# Mutational analysis of a minibinder against KhpA

The target is the RNA-binding protein KhpA from Acidimicrobiia.

Target sequence: MSDAETTDPVVDEVVEDDAAAEGGEPAANAKSVLEYLVKQVVDDPEAVSVSTSEGRRGGIQLDVRVGEGDMGRVIGKRGRIAQSIRTVVRAAAVKDDTTVDIEFVD

Starting minibinder sequence: EERAFREILEFVLRMLEESDGPEGKRIRRALMDIFRNFAGNKELYRAVVDFLKALLEEFGVSPDALEEFERFIESLQ

Predicted complex (target, then binder):
């Protein structure tokens, strides 16, 4: 009479939930670059602000606001400056391991 | 790599000094901060070159200076 009940120890995967990255904003580099580039283009850098919000696919959305009359400068002829800004900021976001979307808010 | 980056910076700063003192100073600060983060990133390099071209055109840098900038960039590739 042998009763061999096989008992497999379940390896309990302990998720080390080492507290959230307090020092790291998910898109800090991209936000800094975006704000910096816009301030170089406008007439009133003090009116420039960038706010962060939740993006569509879990990424980050950056909303840019500028002073009155400055939106045309940020967009540029045929949208060239805005497109260039988006490209630089998205490239900078790769280093943050983040996907960003930029919105120029009237 | 580091040498090429420094040569780009010096070339752009020289062009901006010749075109306009106050505007050149603002653009110079922008470039120095951006270039510090460029080492080894080809996508960022191209994006910044495109941004610099658009910025120079928007602020009225001469067509000759823009052409010289483009030739300089091509010589680094």
């Amino acid at each position: 009479m042998s009763d061999a009940e096989t008992t497999d120890p379940v390896v309990d995967e302990v998720v080390e939930d080492d507290a959230a990255a307090e020092g790291g904003e998910p898109a800090a580099n991209a936000k800094s670059v975006l704000e910096y580039l816009v301030k170089q283009v406008v007439d009133d850098p003090e009116a420039v602000s960038v706010s962060t919000s939740e993006g569509r696919r879990g990424g980050i959305q950056l909303d840019v606001r500028v002073g009155e009359g400055d939106m045309g400068r940020v967009i540029g002829k045929r949208g060239r400056i805005a497109q260039s800004i988006r490209t630089v900021v998205r490239a900078a976001a790769v280093k943050d391991d983040t996907t960003v979307d930029i919105e120029f808010v009237d | 790599e580091e040498r090429a980056f420094r040569e780009i910076l010096e070339f752009v700063l020289r062009m901006l000094e010749e075109s306009d003192g106050p505007e050149g100073k603002r653009i110079r600060r922008a470039l120095m901060d951006i270039f510090r983060n460029f080492a080894g990133n080809k996508e960022l390099y191209r994006a910044v070159v495109d941004f610099l071209k658009a910025l120079l055109e928007e602020f009225g840098v001469s067509p000759d200076a823009l052409e010289e900038f483009e030739r300089f960039i091509e010589s680094l590739q």

All structures, and all judgements of whether a mutation strengthens, weakens or preserves binding, are computed rather than measured.

## Binder helices 2 and 3

Trial 1 introduces D33->Y/F59->W, placing large aromatic side chains in binder helices 2 and 3. The starting design has no reliable placement on the target, so neither original residue has an assignable contact. Bearing these substitutions, the binder is predicted to bind about as strongly as before. Its placement remains uncertain, and the starting design stays as the parent sequence, the best so far and the basis of the next trial.

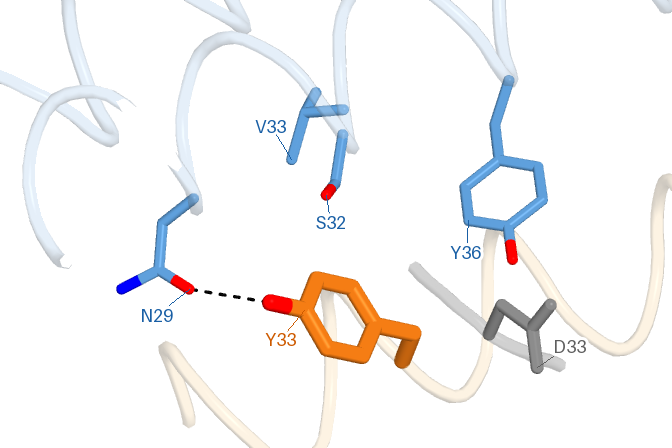
Close-up of D33->Y near target N29, S32, V33 and Y36, with the old side chain in gray, the new one in orange and target residues in blue. Each close-up shows one of several predicted models, with close polar atoms joined by dashes; a bond that most other predictions lack is treated as absent in the text.

Trial 2 applies R26->K/A30->Q/I34->V along helix 2, again at positions without known contacts. These mutations render the modelled binder less sticky toward the target and are discarded. No dependable complex emerges to explain the decline.

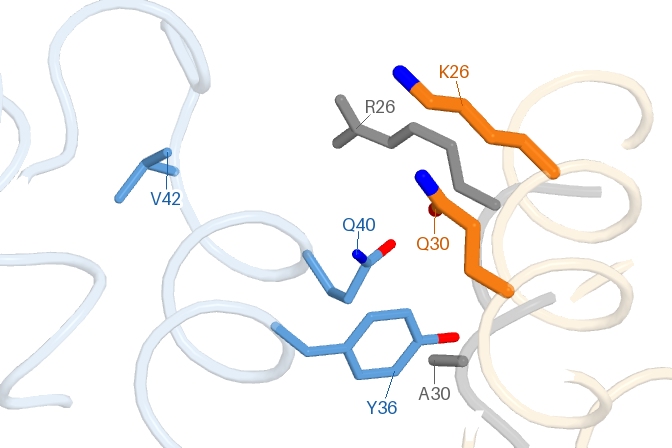
Close-up of A30->Q and R26->K with target Y36, Q40 and V42.

Trial 3 makes L44->V/F51->H/E58->Y in helix 3, whose partners are likewise undefined. Predicted binding deteriorates versus the parent sequence, which is retained. The variant has a smaller hydrophobic residue at 44, a more polar ring at 51 and no charge at 58, but its docking is too uncertain to separate these effects.

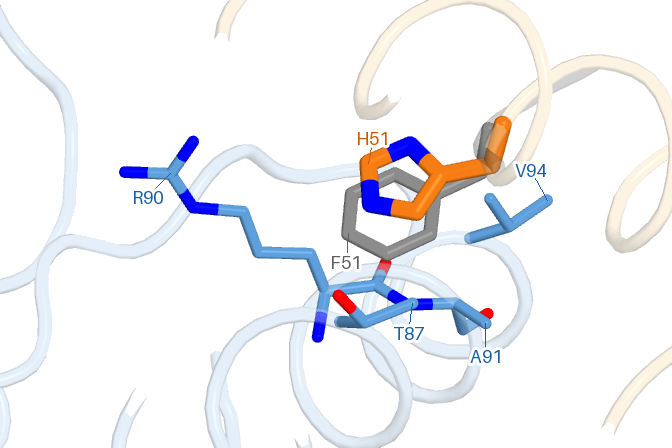
Close-up of F51->H with target T87, R90, A91 and V94, the old binder laid onto the new pose.

Trial 4 tests L44->W/F51->H/A54->D in the same unplaced helix. In silico, affinity declines relative to the parent sequence, and the mutations are dropped. The binder still lacks a credible position on the target. F51->H is shared with trial 3, but neither trial isolates it.

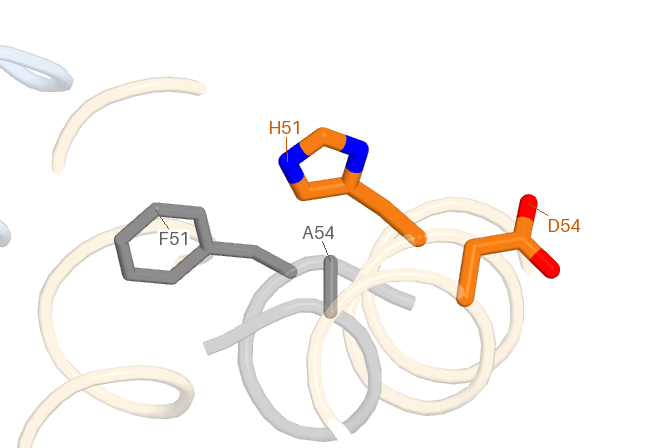
Close-up of F51->H and A54->D, the old binder laid onto the new pose, with no target residue near enough to be drawn.

Trial 5 combines R26->Q in helix 2 with L44->I/F51->M in helix 3, none of which has an established partner. With these substitutions, the binder is expected to bind less strongly, and the parent sequence stands. Positions 44 and 51 stay hydrophobic, but with the complex still unresolved the loss has no structural explanation.

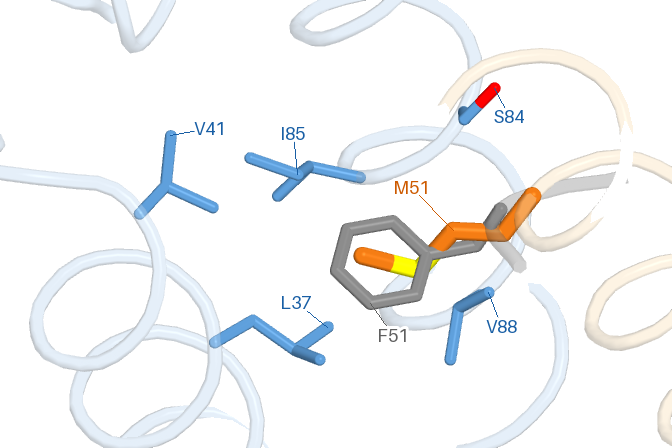
Close-up of F51->M with target L37, V41, S84, I85 and V88.

Trial 6 introduces R6->D/D33->N/E57->Q in helices 1, 2 and 3, also without prior contacts to compare. The mutations render the binder far stickier in the prediction, and the variant becomes the parent sequence. A well-defined complex now appears. Binder N33 hydrogen-bonds to target Q40 and makes a backbone hydrogen bond with target Y36, while binder Q57 lies against target R80. Binder D6 has no persistent partner. The neutral amides may suit these sites better than the acids they replace, since an amide can donate as well as accept hydrogen bonds, but no single mutation can be credited.

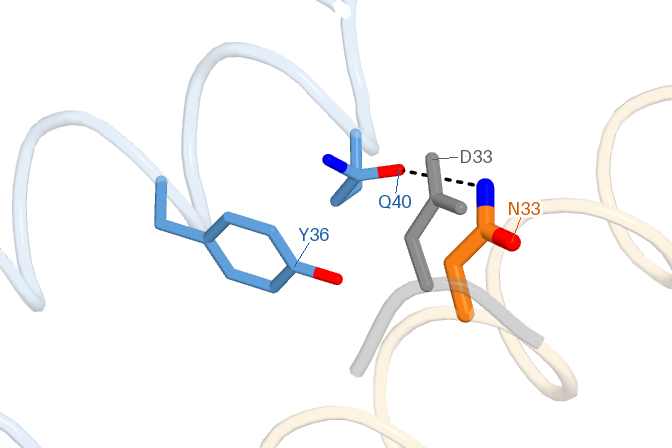
Close-up of D33->N with target Y36 and Q40, the old binder laid onto the new pose.

## Contacts around target Y36, V88 and K77

Trial 7 makes N37->E/A47->P. Binder N37, in helix 2, rests against target Y36, and binder A47, in helix 3, against target T87 and V88. Computed binding improves over the parent sequence, and both mutations are carried forward. E37 and P47 keep the same partners, so the contacts do not explain the gain. Proline often disrupts helices, but here its compact nonpolar ring may fit well against the threonine and valine.

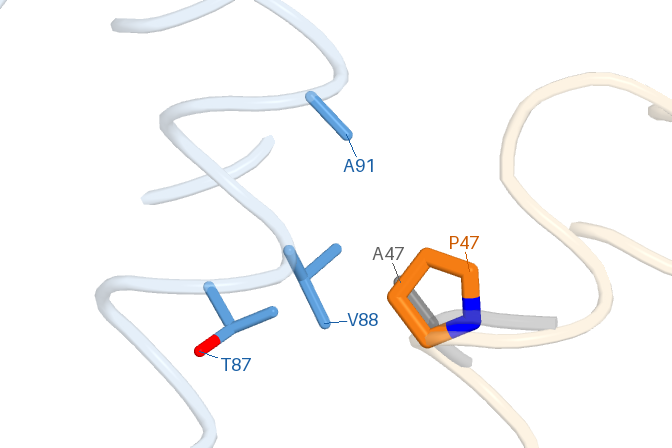
Close-up of A47->P with target T87, V88 and A91.

Trial 8 tests E58->L alone. Binder E58, in helix 3, contacts target G76, K77 and I81 and hydrogen-bonds to the backbone of K77, in a target loop. In silico, affinity falls far below that of the parent sequence, and the mutation is rejected. The binder no longer docks reliably. A leucine side chain cannot accept a hydrogen bond, which suggests that the polar link to this loop matters more than added hydrophobic surface near I81.

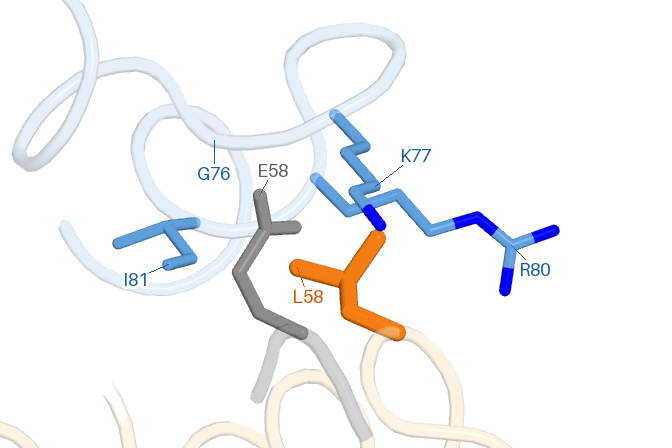
Close-up of E58->L with target G76, K77, R80 and I81.

Trial 9 tests E58->D, shortening the same glutamate beside the target's G76 and K77 loop by one methylene. Bearing this substitution, the binder is predicted to bind more strongly, and the variant becomes the parent sequence. D58 retains the contacts with G76, K77 and I81 and the hydrogen bond to the K77 backbone, and its own backbone now also takes part in bonding to K77. Together with trial 8, this suggests that the loop favors a carboxylate, with the shorter, less flexible one allowing a closer fit.

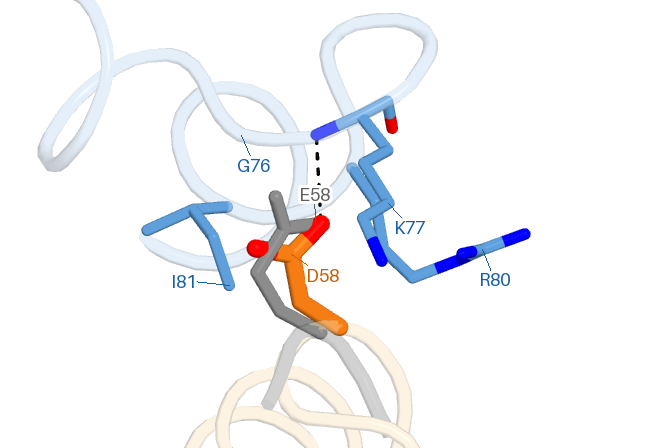
Close-up of E58->D with target G76, K77, R80 and I81.

## The interface center and its margins

Trial 10 applies E7->L/I27->A/N41->V, in helix 1, helix 2 and a binder loop, respectively. None of these residues touches the target consistently. The mutations render the modelled binder much less sticky and are discarded. The new residues make no lasting target contacts either. Elsewhere, binder E43 gains a salt bridge with target K95 and binder Q57 a hydrogen bond to target R80, while binder R26 loses its packing against target D43. These shifts do not readily explain so large a loss. An indirect effect is possible, such as poorer internal packing when I27 is truncated.

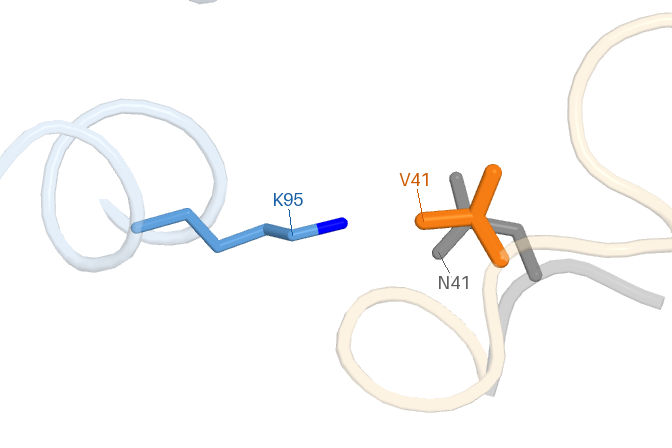
Close-up of N41->V with target K95.

Trial 11 makes E23->Y/V48->L. Binder E23, in helix 2, forms a salt bridge with target R73, and binder V48, in helix 3, contacts target V88. Predicted binding deteriorates sharply, and the parent sequence is retained. Y23 only grazes R73, L48 still meets V88, and binder D58 loses its packing against target K77. Removal of the charge pair is a plausible cause, although the larger leucine could also displace helix 3.

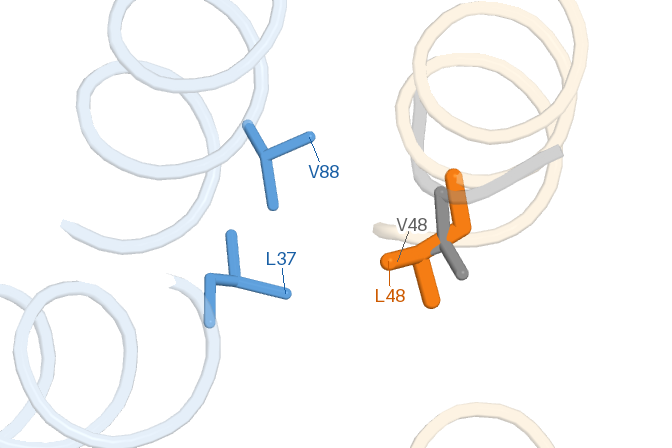
Close-up of V48->L with target L37 and V88.

Trial 12 introduces E37->D/F51->D. Binder E37 lies against target Y36, and binder F51 sits among target L37, S84 and I85. In silico, affinity declines steeply, and neither mutation is kept. The complex loses its defined arrangement. Replacing an aromatic ring with a small charged group in largely hydrophobic surroundings is the likelier cause, since burying a carboxylate is costly, but the shortening at position 37 may contribute.

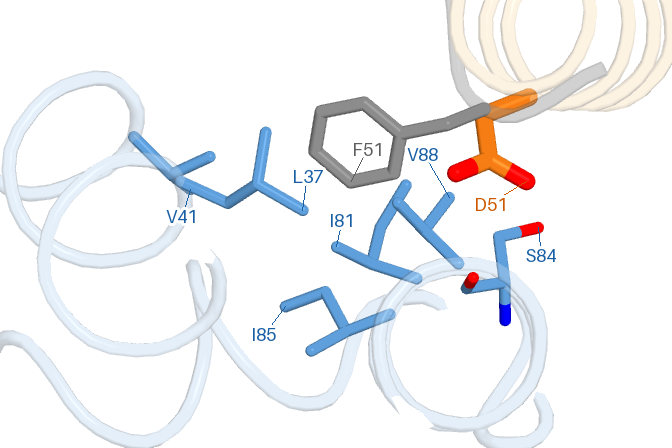
Close-up of F51->D with target L37, V41, I81, S84, I85 and V88, the variant laid onto the earlier design's pose.

Trial 13 tests L31->I/I34->V/F59->Y. Binder I34, in helix 2, contacts target L37 and Q40, whereas L31 and F59 have no regular target partners. With these substitutions, the binder is expected to bind with essentially unchanged strength, so the parent sequence is not replaced. V34 keeps both partners, I31 and Y59 remain uninvolved, and binder F51 adds a contact with target V41. The mutations are probably tolerated because they largely preserve side-chain character and existing packing.

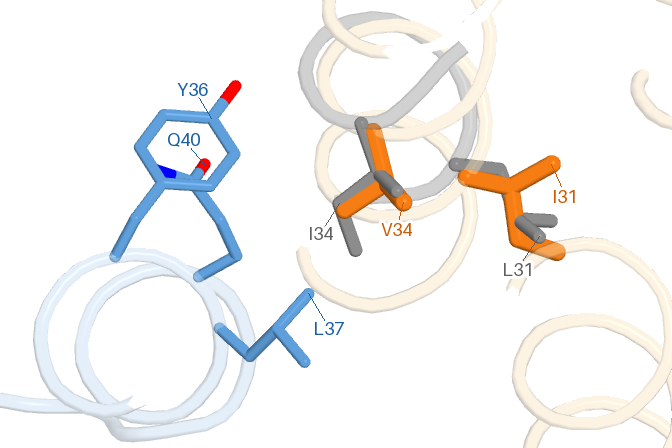
Close-up of I34->V and L31->I with target Y36, L37 and Q40.

Trial 14 applies L44->R/P47->E/A54->D along helix 3. Binder L44 contacts target A91 and A92, P47 contacts target T87 and V88, and A54 contacts target R80. The mutations render the binder far less sticky in the prediction and are rejected. R44 keeps A92 but loses A91, and brings a positive charge close to target K95. E47 lies against T87, V88 and A91, while D54 keeps R80 and adds a hydrogen bond to target S84. Binder E43 also forms a salt bridge with K95. The new polar bonds are apparently outweighed, perhaps by repulsion from K95 and the cost of placing charges on a mostly nonpolar stretch of target helix.

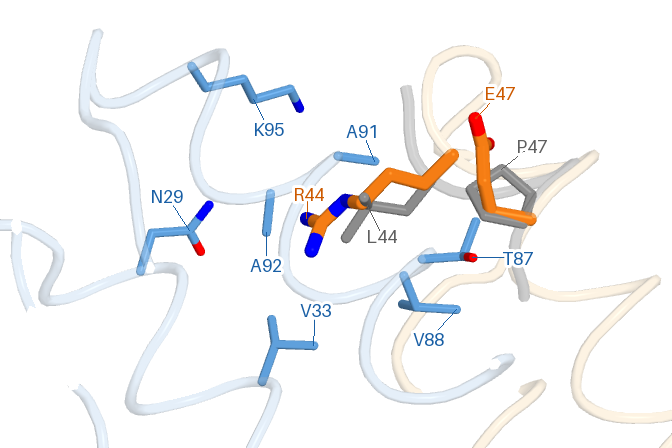
Close-up of L44->R and P47->E with target N29, V33, T87, V88, A91, A92 and K95.

## The surface around target Q40

Trial 15 makes R26->E/N33->D/D50->E. Binder R26 contacts target D43 and R73, forming a salt bridge with the former while lying near the like charge of the latter. Binder N33 hydrogen-bonds with target Y36 and Q40, and binder D50 only brushes target S84. Computed binding deteriorates greatly, and the parent sequence stands. No reliable complex remains. E26 could repel D43, and D33 reverses one of the mutations with which a defined complex first appeared in trial 6. Either may be responsible, and a role for E50 cannot be excluded.

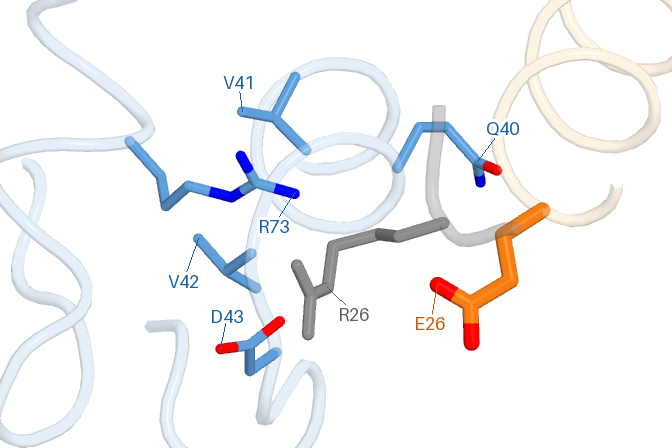
Close-up of R26->E with target Q40, V41, V42, D43 and R73.

Trial 16 introduces A30->I/A65->D/F69->Y. Binder A30, in helix 2, touches target Q40, while A65 and F69, in helix 4, make no sustained target contact. In silico, affinity improves over the parent sequence, and all three mutations are kept. I30 still meets Q40, and D65 and Y69 remain without partners. Nearby, binder R26 exchanges its packing and salt bridge with target D43 for a hydrogen bond to the backbone of target V41, and binder I34 shifts from target L37 to Y36. The bulkier isoleucine may reseat helix 2 more favorably, although indirect effects from helix 4 are possible.

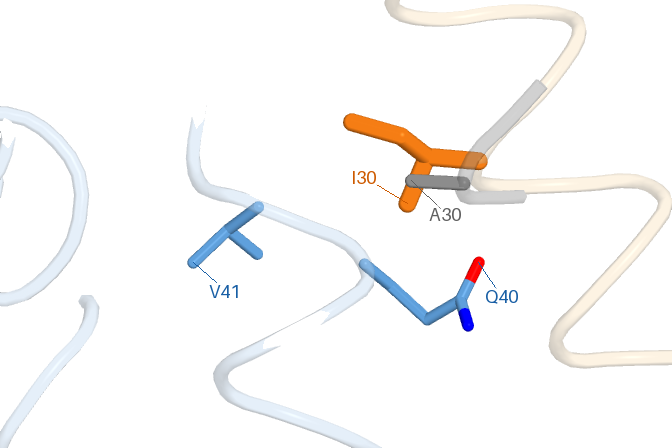
Close-up of A30->I with target Q40 and V41.

## The overall design and the target's preferences

The best design overall is the trial 16 variant, which carries R6->D/A30->I/D33->N/N37->E/A47->P/E57->Q/E58->D/A65->D/F69->Y. It is predicted to bind far better than the starting design, through a confidently modelled interface.

Final minibinder sequence: EERAFDEILEFVLRMLEESDGPEGKRIRRILMNIFREFAGNKELYRPVVDFLKALLQDFGVSPDDLEEYERFIESLQ

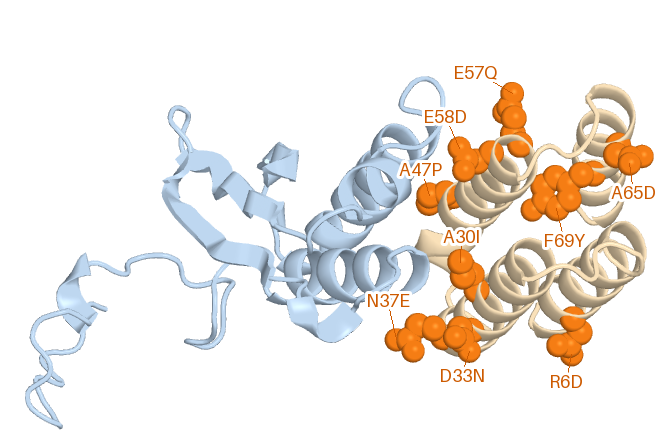
The whole final complex, with the target in pale blue, the binder in pale orange and side chains that differ from the start as orange spheres.

The predictions favor a hydrophobic center formed by binder helices 2 and 3. Aromatic F38 covers target V33, Y36 and L37, and aromatic F51 covers target L37, S84 and I85. Aliphatic I30 lies against target Q40, and I34 against Y36 and Q40, with valine apparently tolerated at 34. Along helix 3, nonpolar L44 meets target A91 and A92, compact P47 meets T87 and V88, and L55 meets I81.

Around this center, the predictions favor specific polar groups. The clearest evidence is at binder position 58, where single mutations place aspartate above glutamate, and leucine far below, for engaging the target's K77 loop. Support for the others comes from combined mutations: an acid at 23 for target R73, arginine at 26 for the target V41 backbone, asparagine at 33 for target Y36 and Q40, glutamate at 37 against Y36, and glutamine at 57 against target R80.

The models disfavor variants that put charges at binder positions 44, 47 and 51, including a positive charge near target K95, or that lose the acids at 23 or 58. They also disfavor the variant with acids at 26 and 33. Positions that never touch the target still call for caution, because mutating them can sharply lower predicted binding.